The starting design is an antibody Fv that sits on a loop and the neighbouring helices of its target, a DUF4375 domain-containing protein from Bacillaceae. All structures and binding changes described here are computed, with nothing measured in a lab.

Target: MGRLEFEDWEQRWKELFEKLEKEGYINLSSDERLWYNVRGFIDAINSGGIGSFYIDKWFENMNDTLDDLKKLEANNAIEMLNQVNELLPKGILLRDPDEISDVFANMDEQSEEFDEFLNELNEKFEEDIEDELETKLDEVVKRLLN

Starting design: VH: QVQLQESGPGLVKPSETLSLTCTVSGGSVSDLDYSWGWIRQPPGKGLEWIGSIFSPYYRLYNPSLKSRVTISVDTSKNQFSLKMNSMTAADTAVYYCARLTYKELDPPSGQSALFFDYWGQGTLVTVSS VL: QSALTQPPSVSGAPGQRVAISCTGSSAVFGGGIGVHWYQQLPRTAPKLLIYGNDQRPSGVPDRFSGSQSGTSASLVITGLQPEDEADYFCQSFERDLKALVFGTGTKVTVL

Structure prediction before any mutation:
Amino acid sequence: MGRLEFEDWEQRWKELFEKLEKEGYINLSSDERLWYNVRGFIDAINSGGIGSFYIDKWFENMNDTLDDLKKLEANNAIEMLNQVNELLPKGILLRDPDEISDVFANMDEQSEEFDEFLNELNEKFEEDIEDELETKLDEVVKRLLN
Amino acid sequence: QVQLQESGPGLVKPSETLSLTCTVSGGSVSDLDYSWGWIRQPPGKGLEWIGSIFSPYYRLYNPSLKSRVTISVDTSKNQFSLKMNSMTAADTAVYYCARLTYKELDPPSGQSALFFDYWGQGTLVTVSS
Amino acid sequence: QSALTQPPSVSGAPGQRVAISCTGSSAVFGGGIGVHWYQQLPRTAPKLLIYGNDQRPSGVPDRFSGSQSGTSASLVITGLQPEDEADYFCQSFERDLKALVFGTGTKVTVL
Repeated sequence: MGRLEFEDWEQRWKELFEKLEKEGYINLSSDERLWYNVRGFIDAINSGGIGSFYIDKWFENMNDTLDDLKKLEANNAIEMLNQVNELLPKGILLRDPDEISDVFANMDEQSEEFDEFLNELNEKFEEDIEDELETKLDEVVKRLLN
Repeated sequence: QVQLQESGPGLVKPSETLSLTCTVSGGSVSDLDYSWGWIRQPPGKGLEWIGSIFSPYYRLYNPSLKSRVTISVDTSKNQFSLKMNSMTAADTAVYYCARLTYKELDPPSGQSALFFDYWGQGTLVTVSS
Repeated sequence: QSALTQPPSVSGAPGQRVAISCTGSSAVFGGGIGVHWYQQLPRTAPKLLIYGNDQRPSGVPDRFSGSQSGTSASLVITGLQPEDEADYFCQSFERDLKALVFGTGTKVTVL
């Protein structure tokens, strides 16, 4: 059993949040940032699907999250994000959180196919991507616990 | 080289629906790097943006026209189309299709550009009572 | 006002310099999209001259230049030639309306 349990990492996660509040995001270590961003990615998809990740997290750390997924060699998660990113309007829409929400609401209003596309991505995440990603994330978290 | 050509009726009766098609050659309407737009110009007047399609799932329209305009894509024919309902004499204009291109110019400052680089020749649509 | 406003006309003799202003709101100029310029010769489609305030596409003569400062952009034509007699339009994007907007247009006359 290589997977970490909640009680194994809970205290270190709390310390990460305290560091985030005291020193700010830019001062997180490479592994701390990766944990924060990838955990946020997984949790957002599990709570509300890939659309919720975009609505909630776009202006925080999207580019950093893509880079952190690359460090994990999480190619399937990267491909999932790229498939959505290619469909977003370029250049005019991604400068505040309300614009992201409006984009997704507009796309949903204009096409049932978009909802089906997002549902298919969410199913692939649950079936194929989540467990691999959690396993790779655990290796980073183990380094932080030591 | 990308080329665009408008086609459709030159004459529309008041209250009827205008239907125009733009045929793209030398490129693909399904290329997600580009967006596709309609612009019109009443005789002797300026250019008015009608609307653009940015992806299969995302379109923007001129707010003053939005209630009566639909833009669609037919990937099998490499075409995109304009439908405009409830035509009036004020809608008499040359109608252009054009490709809309986005570029990042200076990533540190966030400067970018969103512009029409290829235009069709235009087609005159007259609304006659 | 959400519109981009240009002078209705400007004129100059061959070899002279003319400038065309394009003014608007912070909703247009604060968005980072920049201002683009089109030349429209009589009875033809518009042609891109300048994009992103000051970028010149291949094939456009260097006597055409653009700039932007504050809520104003400018197209400058130096060494004015008879073939420059045309209508000129600026264009940008207005964030509050989520709309592409064209300027009111300027007729350049070569005397």

Numbering is sequential along each chain, and antibody residues are marked VH or VL. VH Tyr57 and Tyr58 lie against a largely helical patch around target Met107. VH Phe54 and Leu114, together with VL Ile33 and Phe93, gather around Ile92 in the target's loop, while VH Asp33 pairs with target Lys90. Each mutant is built on and compared with the template, meaning the best design so far.

The first mutant has leucine in place of VH Tyr57 and serine in place of VH Tyr102. The former tyrosine touches target Leu87, Met107, Ser111, Glu113 and Phe114, and the latter rests on target Lys90 and Gly91. Predicted affinity is lower. The mutant cannot be placed reliably, but losing two aromatic surfaces is a plausible cause.

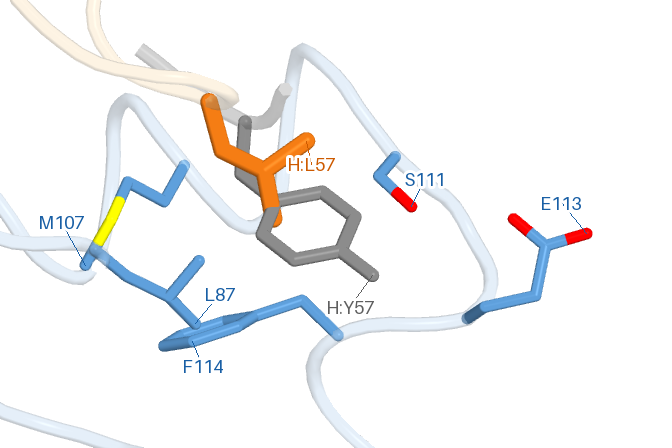
Leucine in place of VH Tyr57, with the old side chain gray, the new one orange, and target residues including Leu87, Met107 and Phe114 blue. Only one of the repeated predictions is pictured each time, with dashes for its possible hydrogen bonds; some don't hold up in repeat predictions, and the text doesn't count them.

Next come tyrosine in place of VH Asp33, the partner of target Lys90, and arginine in place of VH Tyr58, which contacts target Pro89, Leu93, Val103, Asn106 and Met107. The pair is expected to hurt. No dependable pose emerges, though giving up a salt bridge and bringing charge to a mostly nonpolar patch could both be costly.

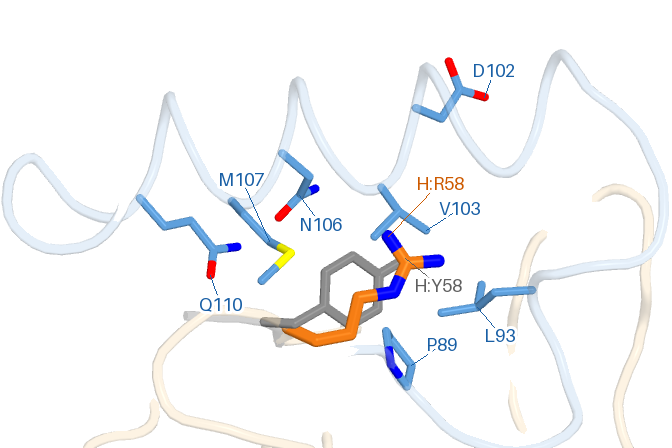
Arginine in place of VH Tyr58, overlaid on the template's pose near target Pro89, Val103 and Met107.

Asparagine in place of VH Tyr58 alters the same patch, alongside isoleucine in place of VL Phe93, which leans on target Ile92. Predicted affinity decreases. The new contacts are uncertain, but both replacements are smaller and probably cover less hydrophobic surface.

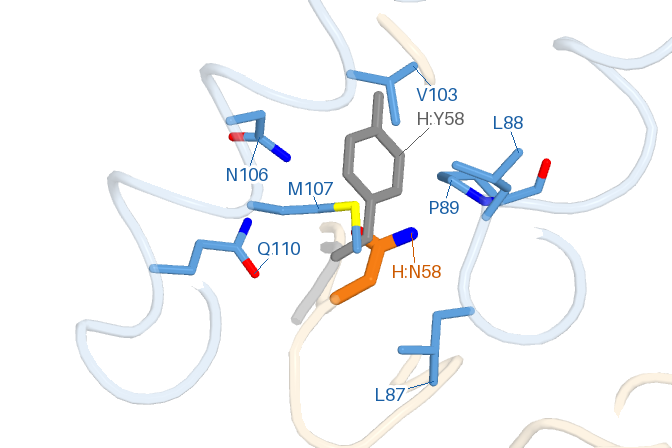
Asparagine in place of VH Tyr58, with target Pro89, Val103, Asn106 and Met107.

Another mutant puts arginine in place of VH Leu32, which only grazes target Glu86, Leu87 and Lys90, and methionine in place of VH Tyr57 on the helical patch. The combination is predicted to be tolerated, with about the same affinity, and the template stays. Although the pose is unresolved, methionine's long, flexible, nonpolar side chain may stand in for the ring.

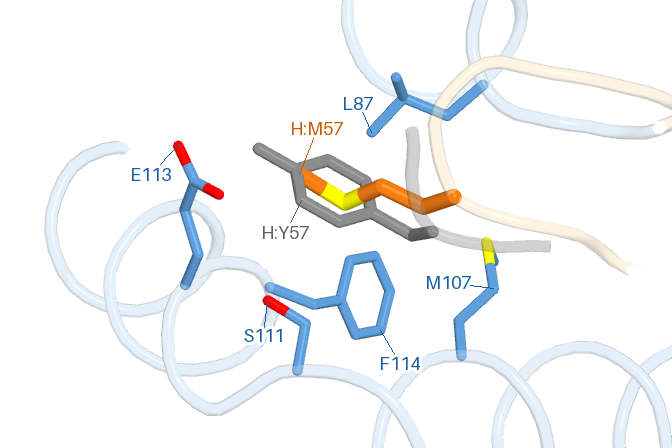
Methionine in place of VH Tyr57, beside target Leu87, Met107 and Phe114.

Arginine in place of VH Tyr57, again on the helical patch, comes with serine in place of VL Arg95, which sits near the like charge of the target's own Arg95. This is predicted to be damaging. There is no trustworthy pose to inspect, but a charge beside target Leu87 and Phe114 may cost more than any relief from repulsion returns.

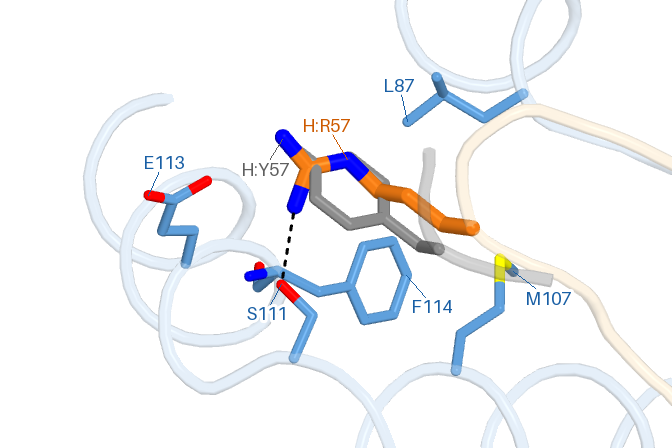
Arginine in place of VH Tyr57, with target Leu87, Met107, Glu113 and Phe114.

Serine in place of VH Tyr57 and isoleucine in place of VL Phe93 change the residues facing the helical patch and target Ile92, respectively. Predicted affinity is lower. The geometry is again uncertain, but serine is probably too small and polar to replace the ring, and the VL mutation may share the blame.

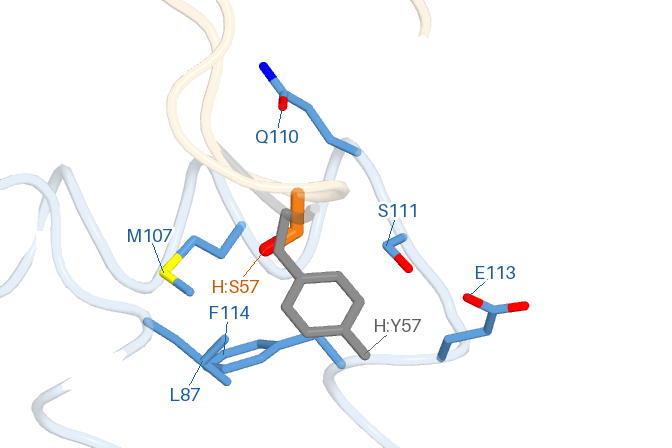
Serine in place of VH Tyr57, overlaid on the template's pose near target Leu87, Met107 and Phe114.

The next mutant has leucine in place of VH Ser112, which makes no lasting contact, and tyrosine in place of VL Ile33, which touches target Ile92. Predicted affinity increases, and both mutations enter the template. The leucine settles against target Gly91 and Leu93. The tyrosine keeps the contact with target Ile92, packs against Leu93 and hydrogen-bonds to that residue's backbone. Fuller coverage of the loop likely explains the gain, though neither mutation can be credited alone.

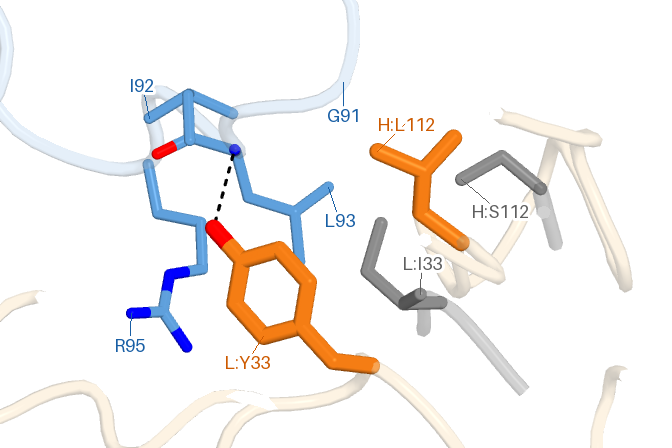
Tyrosine in place of VL Ile33 and leucine in place of VH Ser112, with target Gly91, Ile92, Leu93 and Arg95.

Phenylalanine in place of VH Tyr57, on the helical patch, is paired with tryptophan in place of VL Arg95, the neighbour of target Arg95. Together they are expected to help, and both carry forward. Phenylalanine touches the same residues as tyrosine, suggesting that the hydroxyl is dispensable. Tryptophan removes the like-charge pairing, lies against target Glu99 and hydrogen-bonds to it. These changes apparently outweigh a lost hydrogen bond between VH Arg59 and target Gln110.

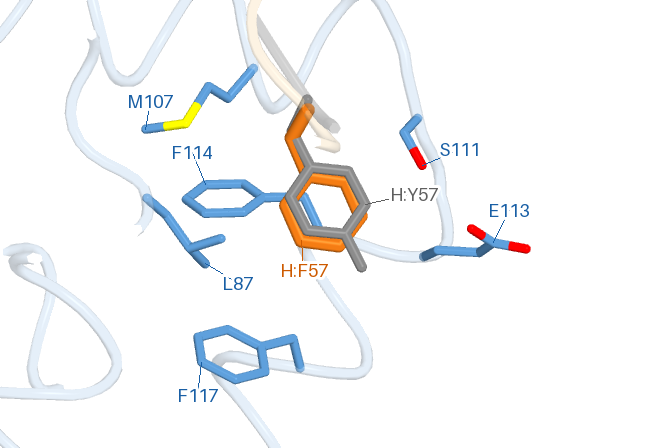
Phenylalanine in place of VH Tyr57, among target Leu87, Met107, Phe114 and Phe117.

Now tryptophan goes in place of VH Phe54, which rests on target Pro89 and Ile92, and asparagine in place of VH Asp106, which has no stable partner on the target. Predicted affinity decreases. The asparagine stays unengaged, while the tryptophan additionally reaches target Gly91. Some packing is gained elsewhere, but VL Phe93 leaves target Ile92, VH Ser55 stops packing against target Leu87, and the VH Arg59 backbone loses a hydrogen bond to target Asn106. The larger ring may be displacing its neighbours.

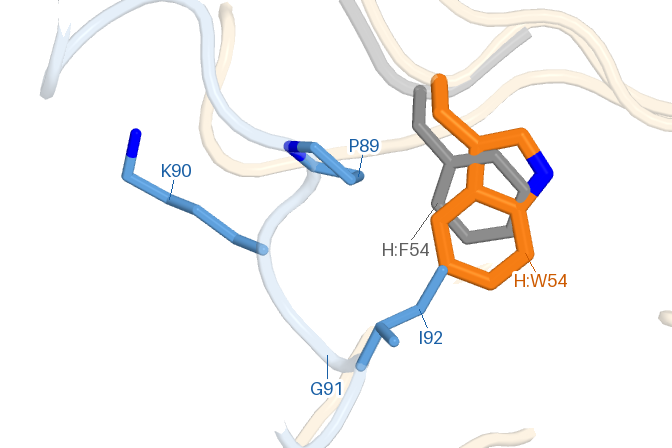
Tryptophan in place of VH Phe54, beside target Pro89, Lys90, Gly91 and Ile92.

Phenylalanine in place of VH Leu32, which in this template touches target Glu86, accompanies tyrosine in place of VL Trp95, the partner of target Glu99. The pair is predicted to be advantageous, and this mutant becomes the template. Tyrosine preserves both the packing and the hydrogen bond to target Glu99, while phenylalanine merely brushes target Lys90. These contacts do not explain the gain.

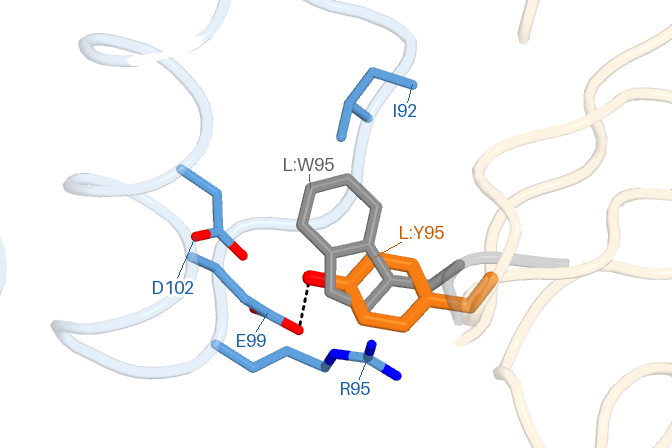
Tyrosine in place of VL Trp95, with target Ile92, Arg95, Glu99 and Asp102.

Tryptophan in place of VH Phe54, whose packing is now confined to target Ile92, is next combined with isoleucine in place of VL Leu97, which has no persistent contact. Predicted affinity is lower. Neither position changes partners, but VL Tyr33 no longer packs against target Leu93, and a salt bridge between VL Lys98 and target Asp102 disappears. Both mutants with this tryptophan lose contacts elsewhere, hinting that its bulk shifts the fit.

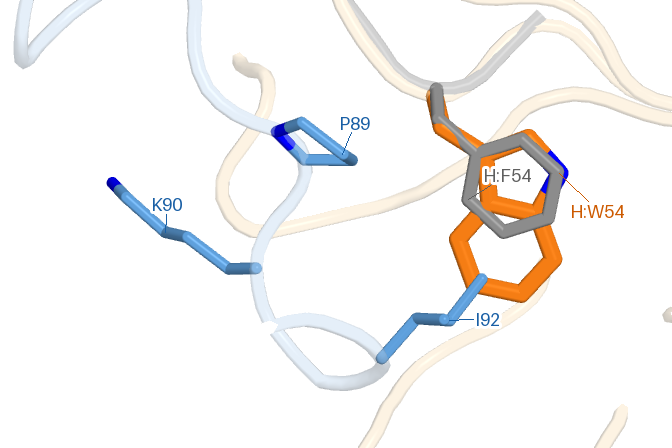
Tryptophan in place of VH Phe54, near target Pro89, Lys90 and Ile92.

Tyrosine in place of VH Phe54, over target Ile92, comes with alanine in place of VL Gly32, which skims target Leu93 and Arg95. These mutations are expected to hurt. Their own contacts look unchanged, but VL Gly31 loses its backbone hydrogen bond to target Arg95, VL Lys98 switches from target Asp102 to Glu99, and VL Tyr33 gains a hydrogen bond to the target Gly91 backbone. Either the added hydroxyl or the added methyl could force a less favorable arrangement.

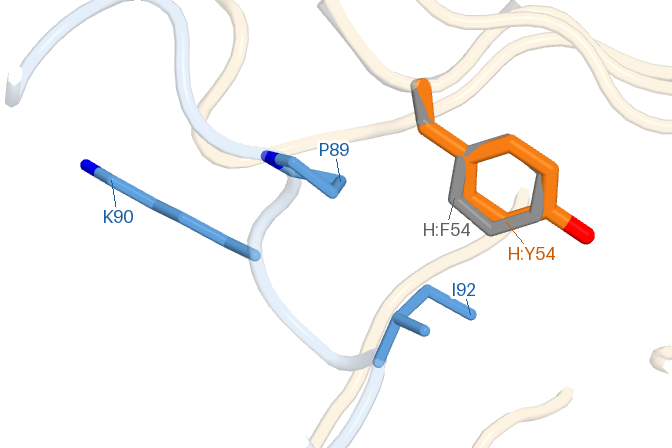
Tyrosine in place of VH Phe54, with target Pro89, Lys90 and Ile92.

Another mutant has valine in place of VH Phe32, in light contact with target Lys90, and glutamate in place of VH Arg59, whose backbone hydrogen-bonds to target Asn106. Predicted affinity decreases. Valine keeps the light contact, and glutamate retains the backbone bond while touching target Gln110, but the salt bridge from VH Asp33 to target Lys90 breaks. That loss may be responsible, as may added negative charge facing an acidic target.

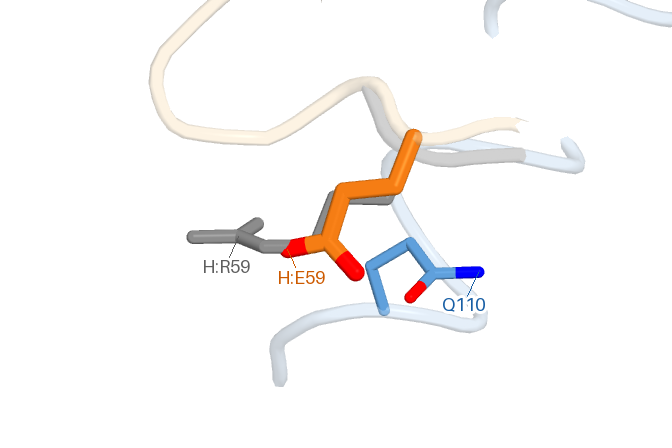
Glutamate in place of VH Arg59, next to target Gln110.

Leucine in place of VH Phe57, which spans the helical patch, is joined by histidine in place of VL Lys98, the salt-bridge partner of target Asp102. The combination is predicted to be damaging. Leucine still meets target Leu87, Met107 and Phe114 but misses Ser111 and Glu113. Histidine touches and hydrogen-bonds to target Asp102 without forming a salt bridge. Shorter reach and the lost charge pairing are both plausible causes.

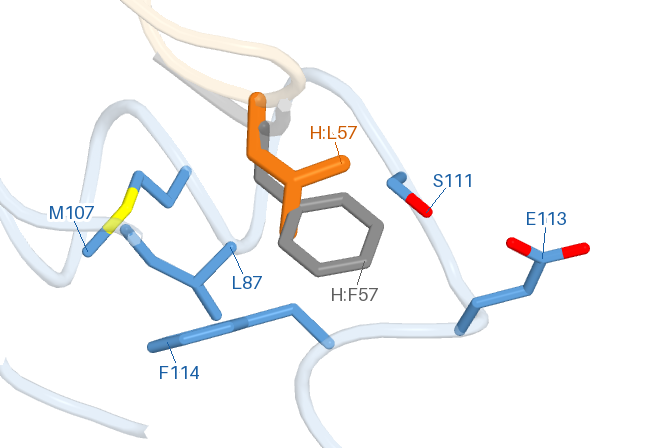
Leucine in place of VH Phe57, with target Leu87, Met107, Ser111, Glu113 and Phe114.

Leucine in place of VH Pro56, which rests on target Leu87, is paired with arginine in place of VL Gly31, whose backbone hydrogen-bonds to target Arg95. Predicted affinity is far lower. Leucine keeps proline's contact, but arginine loses the hydrogen bond and only grazes target Glu99. VL Tyr33 lets go of target Leu93, and VL Lys98 loses its salt bridge. Since the losses cluster in VL, a bulky positive residue near target Arg95 may be unsettling that side, though removing proline's rigidity could also matter.

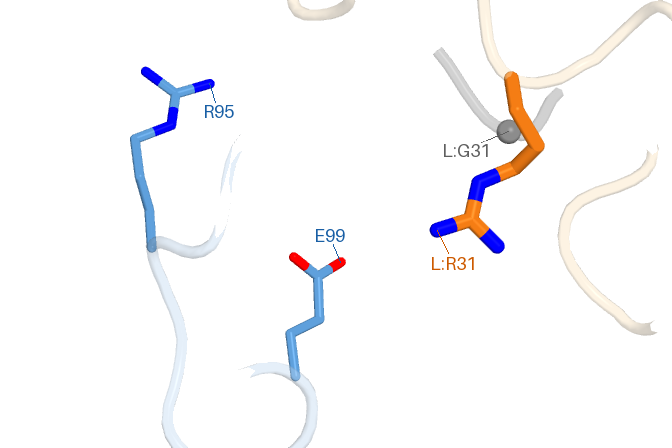
Arginine in place of VL Gly31, with target Arg95 and Glu99.

The best design overall carries phenylalanine in place of both VH Leu32 and VH Tyr57, leucine in place of VH Ser112, and tyrosine in place of both VL Ile33 and VL Arg95. Its interface is modelled with confidence, and its predicted affinity is far higher than the starting design's.

Final design: VH: QVQLQESGPGLVKPSETLSLTCTVSGGSVSDFDYSWGWIRQPPGKGLEWIGSIFSPFYRLYNPSLKSRVTISVDTSKNQFSLKMNSMTAADTAVYYCARLTYKELDPPSGQLALFFDYWGQGTLVTVSS VL: QSALTQPPSVSGAPGQRVAISCTGSSAVFGGGYGVHWYQQLPRTAPKLLIYGNDQRPSGVPDRFSGSQSGTSASLVITGLQPEDEADYFCQSFEYDLKALVFGTGTKVTVL

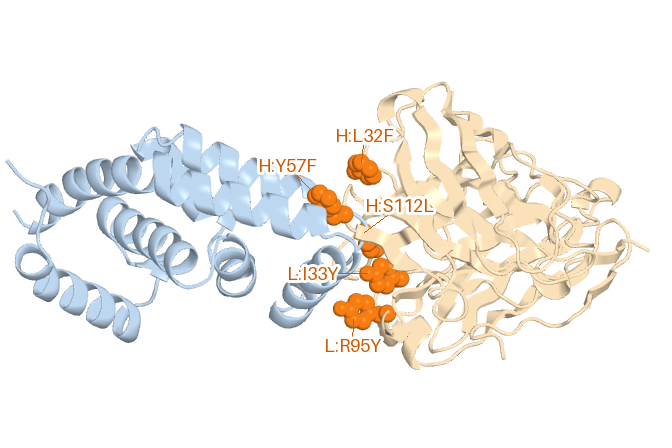
The whole final complex, with the target pale blue, the antibody pale orange, and side chains that differ from the start as orange spheres.

Against this target, the predictions favor broad hydrophobic coverage edged with polar contacts, although paired mutations leave each position's preference an inference. The helical patch suits aromatic rings, with VH Phe57 against target Leu87, Met107 and Phe114, and VH Tyr58 against target Val103 and Met107. The target loop from Gly91 to Leu93 suits packing by VH Phe54, Tyr102, Leu112 and Leu114 and VL Phe93, plus VL Tyr33, which also bonds to its backbone. At the edges, the predictions favor a neutral, hydrogen-bonding aromatic at VL position 95 for target Glu99, and salt bridges from VH Asp33 to target Lys90 and from VL Lys98 to target Asp102.

They disfavor short or charged side chains at VH positions 57 and 58, rings larger than phenylalanine at VH position 54, and changes that break those salt bridges. They also favor leaving VH Pro56 and VL Gly31 alone, since replacing them together gives the largest predicted loss.